Minibinder substitutions against a thiamine-binding protein

The target is a thiamine-binding protein from Bacillota, possibly a single domain of it. The site combines one face of a helix with neighbouring loops and strand residues.

Target sequence: MMCGKNPEEHWLSCQLTFCPLGSETFLDEIEEALEIIRQSGLEYEIGSMSTIVKGPGSEVLALLERIAVTMDERGCRFSMPATLSNLCGLQ

Starting binder, 94 residues: SKRKKFKKILKKFKKFVKTFERKLKNEEFDEIADELDDIRAIADDDFPDLKELLDNLYDKVEKFKDDGLPEDKAIELETARGKVAYILHYLFNN

Folding the sequences together gives this model.
Amino acid sequence: MMCGKNPEEHWLSCQLTFCPLGSETFLDEIEEALEIIRQSGLEYEIGSMSTIVKGPGSEVLALLERIAVTMDERGCRFSMPATLSNLCGLQ
Amino acid sequence: SKRKKFKKILKKFKKFVKTFERKLKNEEFDEIADELDDIRAIADDDFPDLKELLDNLYDKVEKFKDDGLPEDKAIELETARGKVAYILHYLFNN
């Protein structure tokens, strides 16, 4: 996979899956997690098994924290497997 | 129809989620596996990615039955269930 041509940015790609645990309302919690991603301003691609997010590394990490904090405040137990890479968008 | 199959799968999976933690704590692994088999049979070849994730969840239930309930295995099993929820959300919206 080839990274883009802008080496001056500390770019990260993150492949993540937000998994609500023990919730009958999982459609709502997953939708909320995805809406946080959509509103982040970061490049993203929502797939059937994961969502890929790309951007400046500090912003990618801040997004992961925002999802976690939001779901914790909501009382949603979750697992969120995530793979971080500096290979340009896991392209 | 594929749409009728999906609605049936979603209904059954919501019911599965409702009792899963109780059944897991009570070590009712055969009941959990039977519920998953019902859902897997409906998914069949019409929903290959969903079927793959359901198969993975089923395999973990069978292995968990053999290995007991250490914390790392519980997390793996719950995450496998959550991945099924994730793809169901995707299919619901696409």

The target helix carries F26, L27, I30, E31, L34 and R38, and the rest of the site comes from T17–E24, I46–T51, R77, S79 and P81. The binder meets it mainly with helix 4, supported by helices 1 and 3. All structures and binding effects here are computed predictions, not laboratory measurements. Each mutant is made from and compared with the current lead, initially the starting binder. Substitutions are always in the binder.

L53→M/K83→Y/Y86→F alters helices 3 and 4. L53 rests on target M49, and K83 grazes target T17, C19 and P81. Y86 lies among target T17, I30 and S48–S50 and hydrogen bonds to T51. The mutant is predicted to be very harmful. It cannot be placed reliably on the target, so no contacts explain the loss.

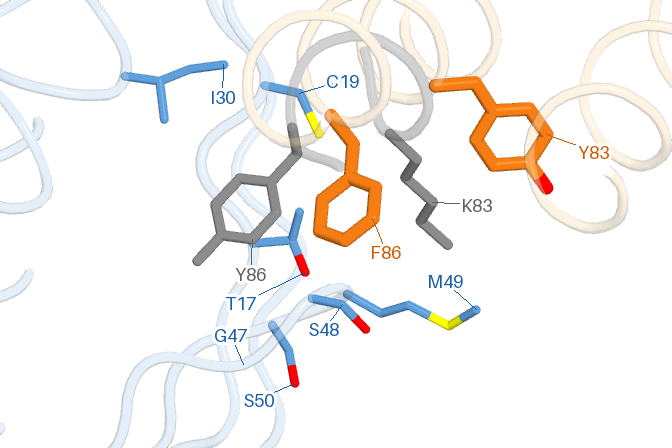
Y86→F and K83→Y laid onto the earlier pose near target T17, C19 and M49, with old side chains gray, new ones orange and target residues blue. In every panel, a dashed line is a polar contact in that particular model; the discussion ignores those that don't recur across predictions.

A85→G/Y86→K/L88→Y replaces the same tyrosine and two helix 4 neighbours that touch target F26. The predicted effect is again very harmful, with no dependable bound structure. Glycine may loosen the helix, and lysine may put a charge in partly nonpolar surroundings.

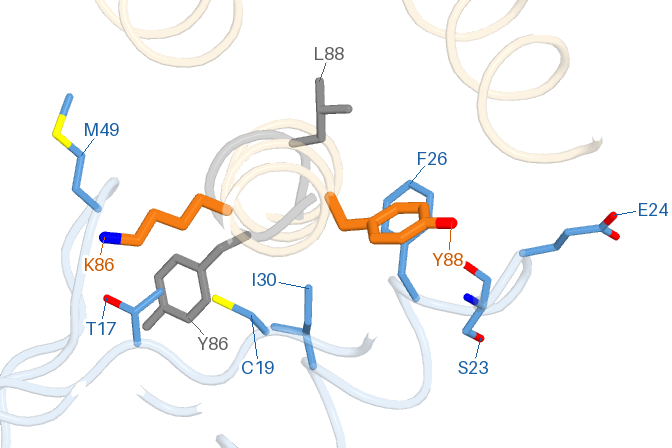
Y86→K and L88→Y laid onto the earlier pose near target F26, I30 and M49.

In E78→M/Y86→F/Y90→M, Y86 changes along with E78, which touches target L21, and Y90, which covers target I46–S48. This helix 4 set is predicted to be very harmful. M78 still meets L21, but F86 lacks the bond to target T51, M90 misses target G47, and binder I87 leaves target S48. A looser hold on this stretch is a plausible cause.

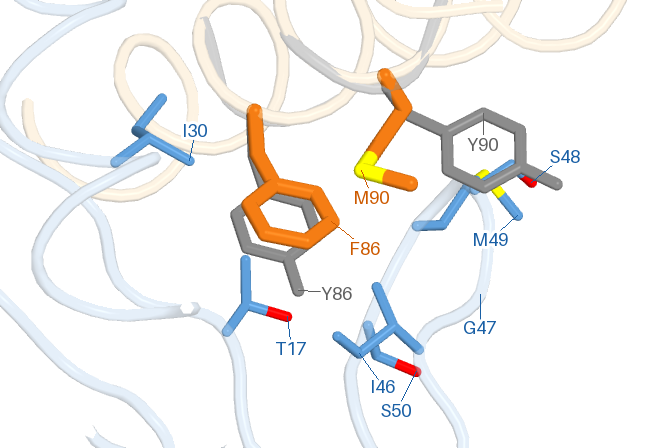
Y86→F and Y90→M beside target I30 and I46–S50.

D67→N/E78→M/H89→Y repeats the change at 78. D67 in helix 3 has no lasting target contact, while H89 in helix 4 lies against target L27, I30 and E31, hydrogen bonding to E31. The combination is predicted to be harmless, with no gain, and is not kept. Y89 additionally reaches target L34 and bonds to R38, so the contacts suggest more benefit than the outcome shows.

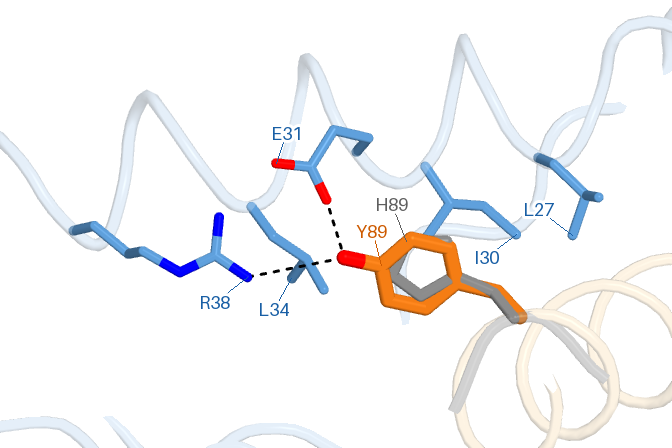
H89→Y among target L27, I30, E31, L34 and R38.

D49→Q/H89→M/F92→L changes that histidine, helix 3's D49 beside target M49, and helix 4's F92 on target L27. It is predicted to be harmful. Q49 now bonds to target S48 and L92 stays on L27, but M89 loses the E31 bond, and binder L10 and L88 leave target F26. Weaker contact with the target helix may be responsible.

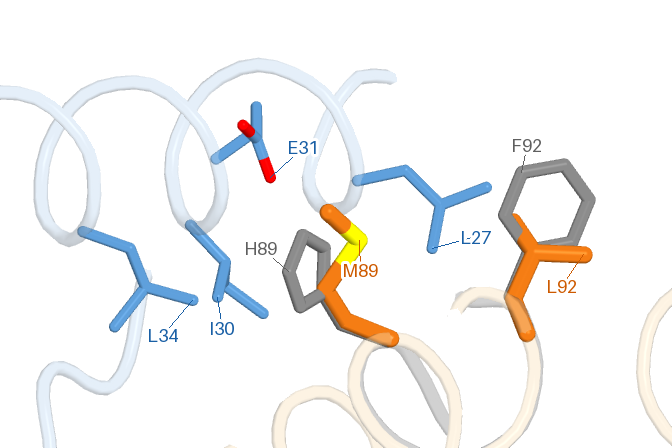
H89→M and F92→L near target L27, I30 and E31.

K18→N/G82→M/Y86→S combines another replacement of Y86 with changes to helix 1's K18, which touches target E24, and helix 4's G82, which skims target C19 and P20. Predicted to be very harmful, it yields no trustworthy complex. Serine probably leaves a cavity, and methionine may crowd the target loop.

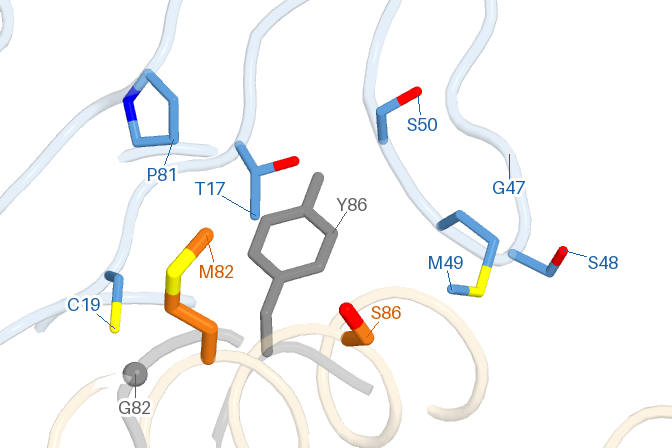
Y86→S and G82→M near target T17, C19 and M49.

L10→R replaces a helix 1 leucine that leans on target F26. This single substitution is predicted to be harmful. R10 only brushes target L27, and binder F92 loses its contact there. A charged side chain seems poorly suited to this hydrophobic patch.

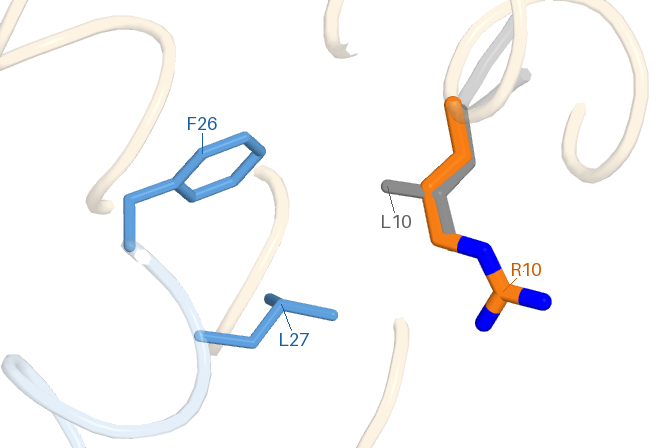
L10→R beside target F26 and L27.

K83→R/I87→H/H89→Y involves the lysine loosely near target T17, the isoleucine on target S48 and the histidine bonded to target E31. The set is predicted to be helpful and becomes the current lead. R83 hydrogen bonds to T17 and H87 to the S48 backbone, while Y89 keeps the E31 bond and adds target L34 and R38. Binder Y86 also gains contact with L34 and bonds to the backbone of target G47 and S50. Since Y89 brought no net gain in its earlier combination, R83 and H87 may matter, but none is tested alone.

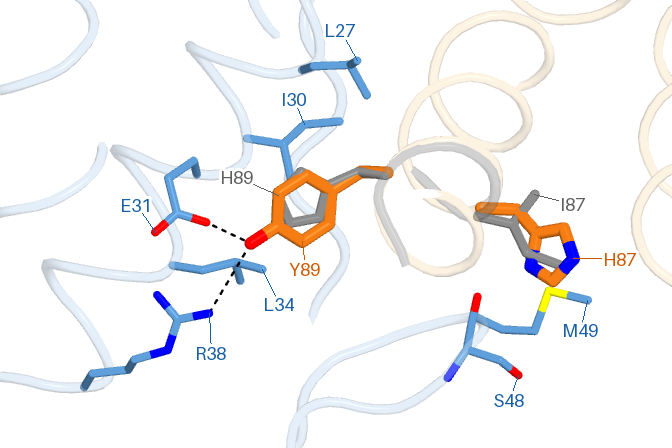
H89→Y and I87→H with target E31, L34, R38 and S48.

E21→A/R81→Y/R83→D changes helix 1's salt bridge partner for target R77, a helix 4 arginine grazing target L21 and G22, and the arginine bonded to target T17. The predicted result is harmful. Y81 settles on L21 and bonds to the G22 backbone, but the salt bridge and T17 bond disappear, which probably outweighs that gain.

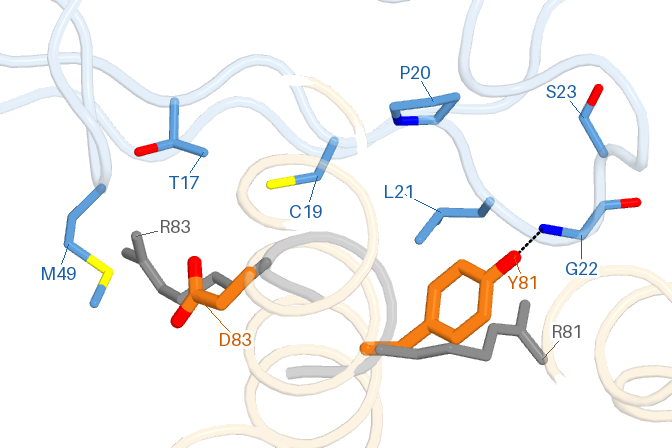
R81→Y and R83→D near target T17, L21 and G22.

Y86→Q alone replaces the tyrosine seated between the target helix and G47–T51. It is predicted to be very harmful. Glutamine keeps the hydrogen bonds to target G47, S50 and T51 but no longer packs against T17, I30, L34 or S48. This suggests that the bonds cannot make up for the ring's bulk.

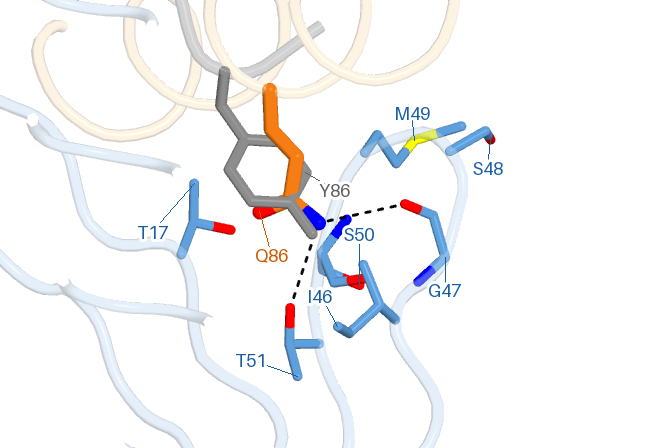
Y86→Q with target T17 and I46–T51.

G82→S/Y89→H/Y90→Q alters the glycine near target C19, the tyrosine bonded to target E31 and R38, and the tyrosine over target G47 and S48. Together they are predicted to be very harmful. S82 presses on C19 and Q90 retains its neighbours, but H89 reaches neither L34 nor R38. Binder E78 leaves target L21, and binder T79 and R83 lose their hydrogen bonds, perhaps because serine nudges helix 4 away.

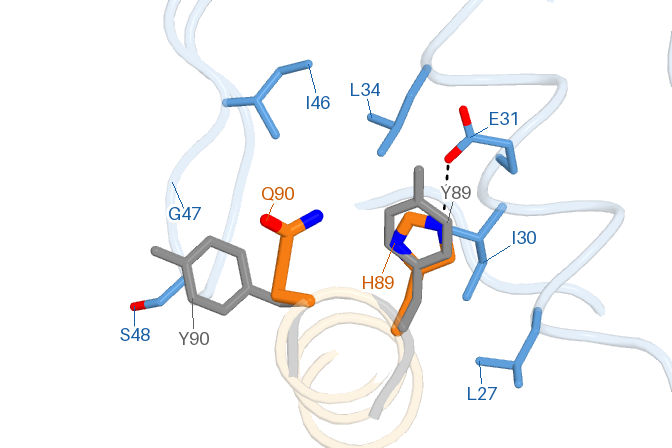
Y89→H and Y90→Q near target E31, L34, G47 and S48.

F92→K puts lysine in place of the ring on target L27. The swap is predicted to be harmless, and the current lead stands. K92 still touches L27, presumably through its aliphatic stem.

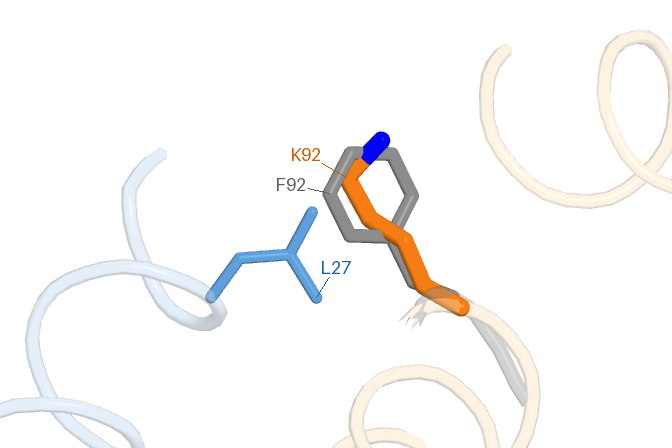
F92→K beside target L27.

In T79→I/A85→L/Y86→F, Y86 changes together with T79, which bonds to target S79 and touches P81, and A85, which meets target F26. The mutant is predicted to be harmless but no better, and is set aside. I79 and F86 give up their hydrogen bonds but keep their packing, and L85 adds target P20. Extra packing may offset the lost bonds. Phenylalanine is thus tolerated here, although both earlier mutants containing it fared badly.

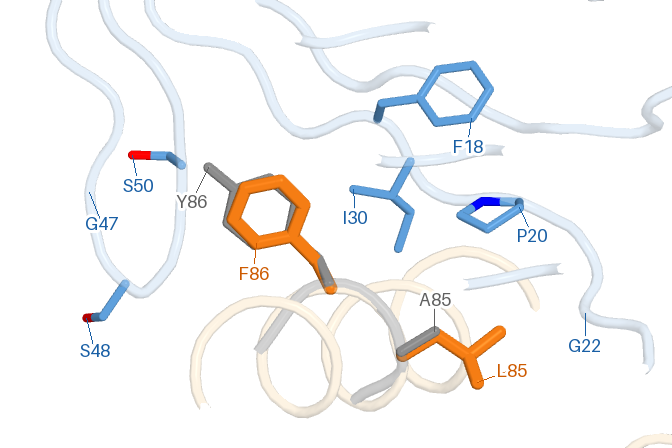
Y86→F and A85→L near target P20, I30 and S50.

L88→Y enlarges a side chain lying against target F26. Its predicted effect is neutral, and it is not carried forward. Y88 spans F26 and L27, while binder K14 leaves F26, binder Y86 leaves target L34 and binder Y89 loses its bond to target R38. Gains and losses may cancel.

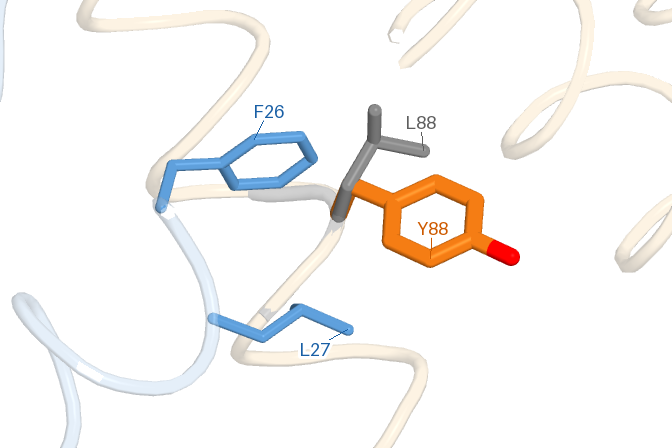
L88→Y beside target F26 and L27.

L53→I/E78→N/Y86→S changes the residues on target M49 and L21 along with Y86. This is predicted to be harmful. I53 and N78 keep those partners, whereas S86 makes only glancing contact with target T17, F18 and I30. The missing ring is the likeliest cause.

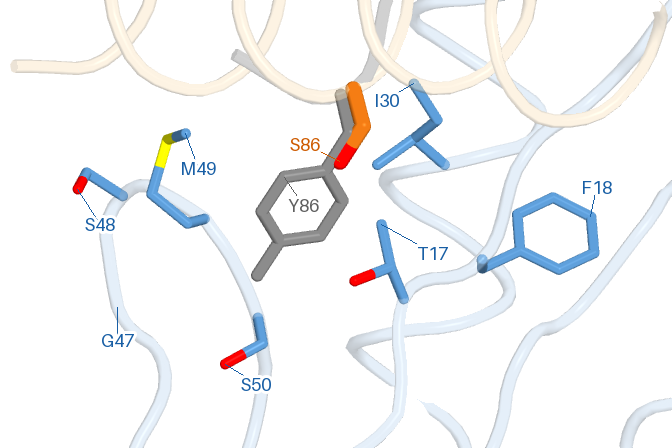
Y86→S near target T17, F18 and I30.

R81→S shortens the arginine that lightly touches target L21 and G22. It is predicted to be helpful, and this mutant becomes the current lead. S81 has no persistent target contact, and binder V17 shifts from target G22 and S23 to E24. These contacts do not explain the gain.

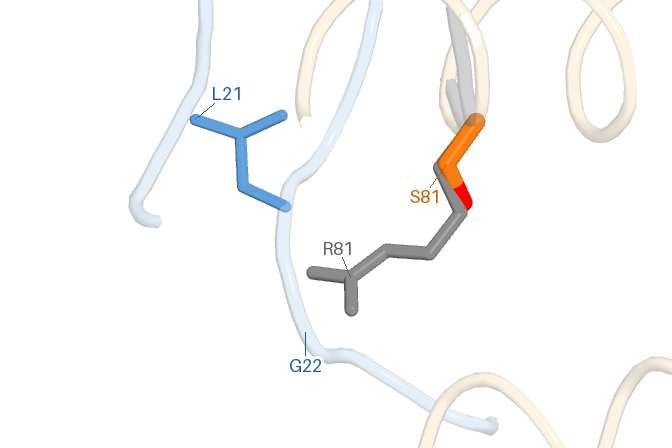
R81→S beside target L21 and G22.

The best design overall carries R81→S/K83→R/I87→H/H89→Y. It is predicted to be far better than the start, with a confidently modelled interface.

Final sequence: SKRKKFKKILKKFKKFVKTFERKLKNEEFDEIADELDDIRAIADDDFPDLKELLDNLYDKVEKFKDDGLPEDKAIELETASGRVAYHLYYLFNN

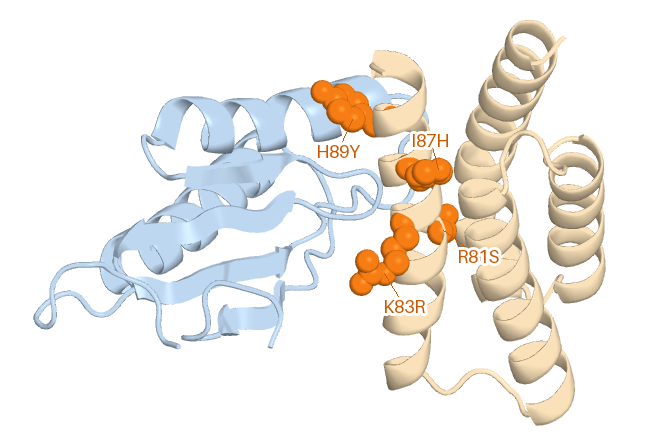
The final complex, with the target pale blue, the binder pale orange and side chains that differ from the start as orange spheres.

The predictions favor a binder whose helix 4 sets an aromatic ring at 86, most reliably tyrosine, between target I30 and the G47–T51 stretch. They favor Y89 reaching target E31 and R38 in combination with R83 and H87 bonding to target T17 and S48, and serine over arginine at 81. Binder L10 is best left hydrophobic against target F26 and L27, while 88 accepts tyrosine and 92 accepts lysine. Evidence from combined substitutions also supports keeping binder G82, Y90 and the E21 salt bridge to target R77. The main things to avoid are a small or nonaromatic polar residue at 86, arginine at 10 and, less certainly, added bulk at 82 or an acid at 83.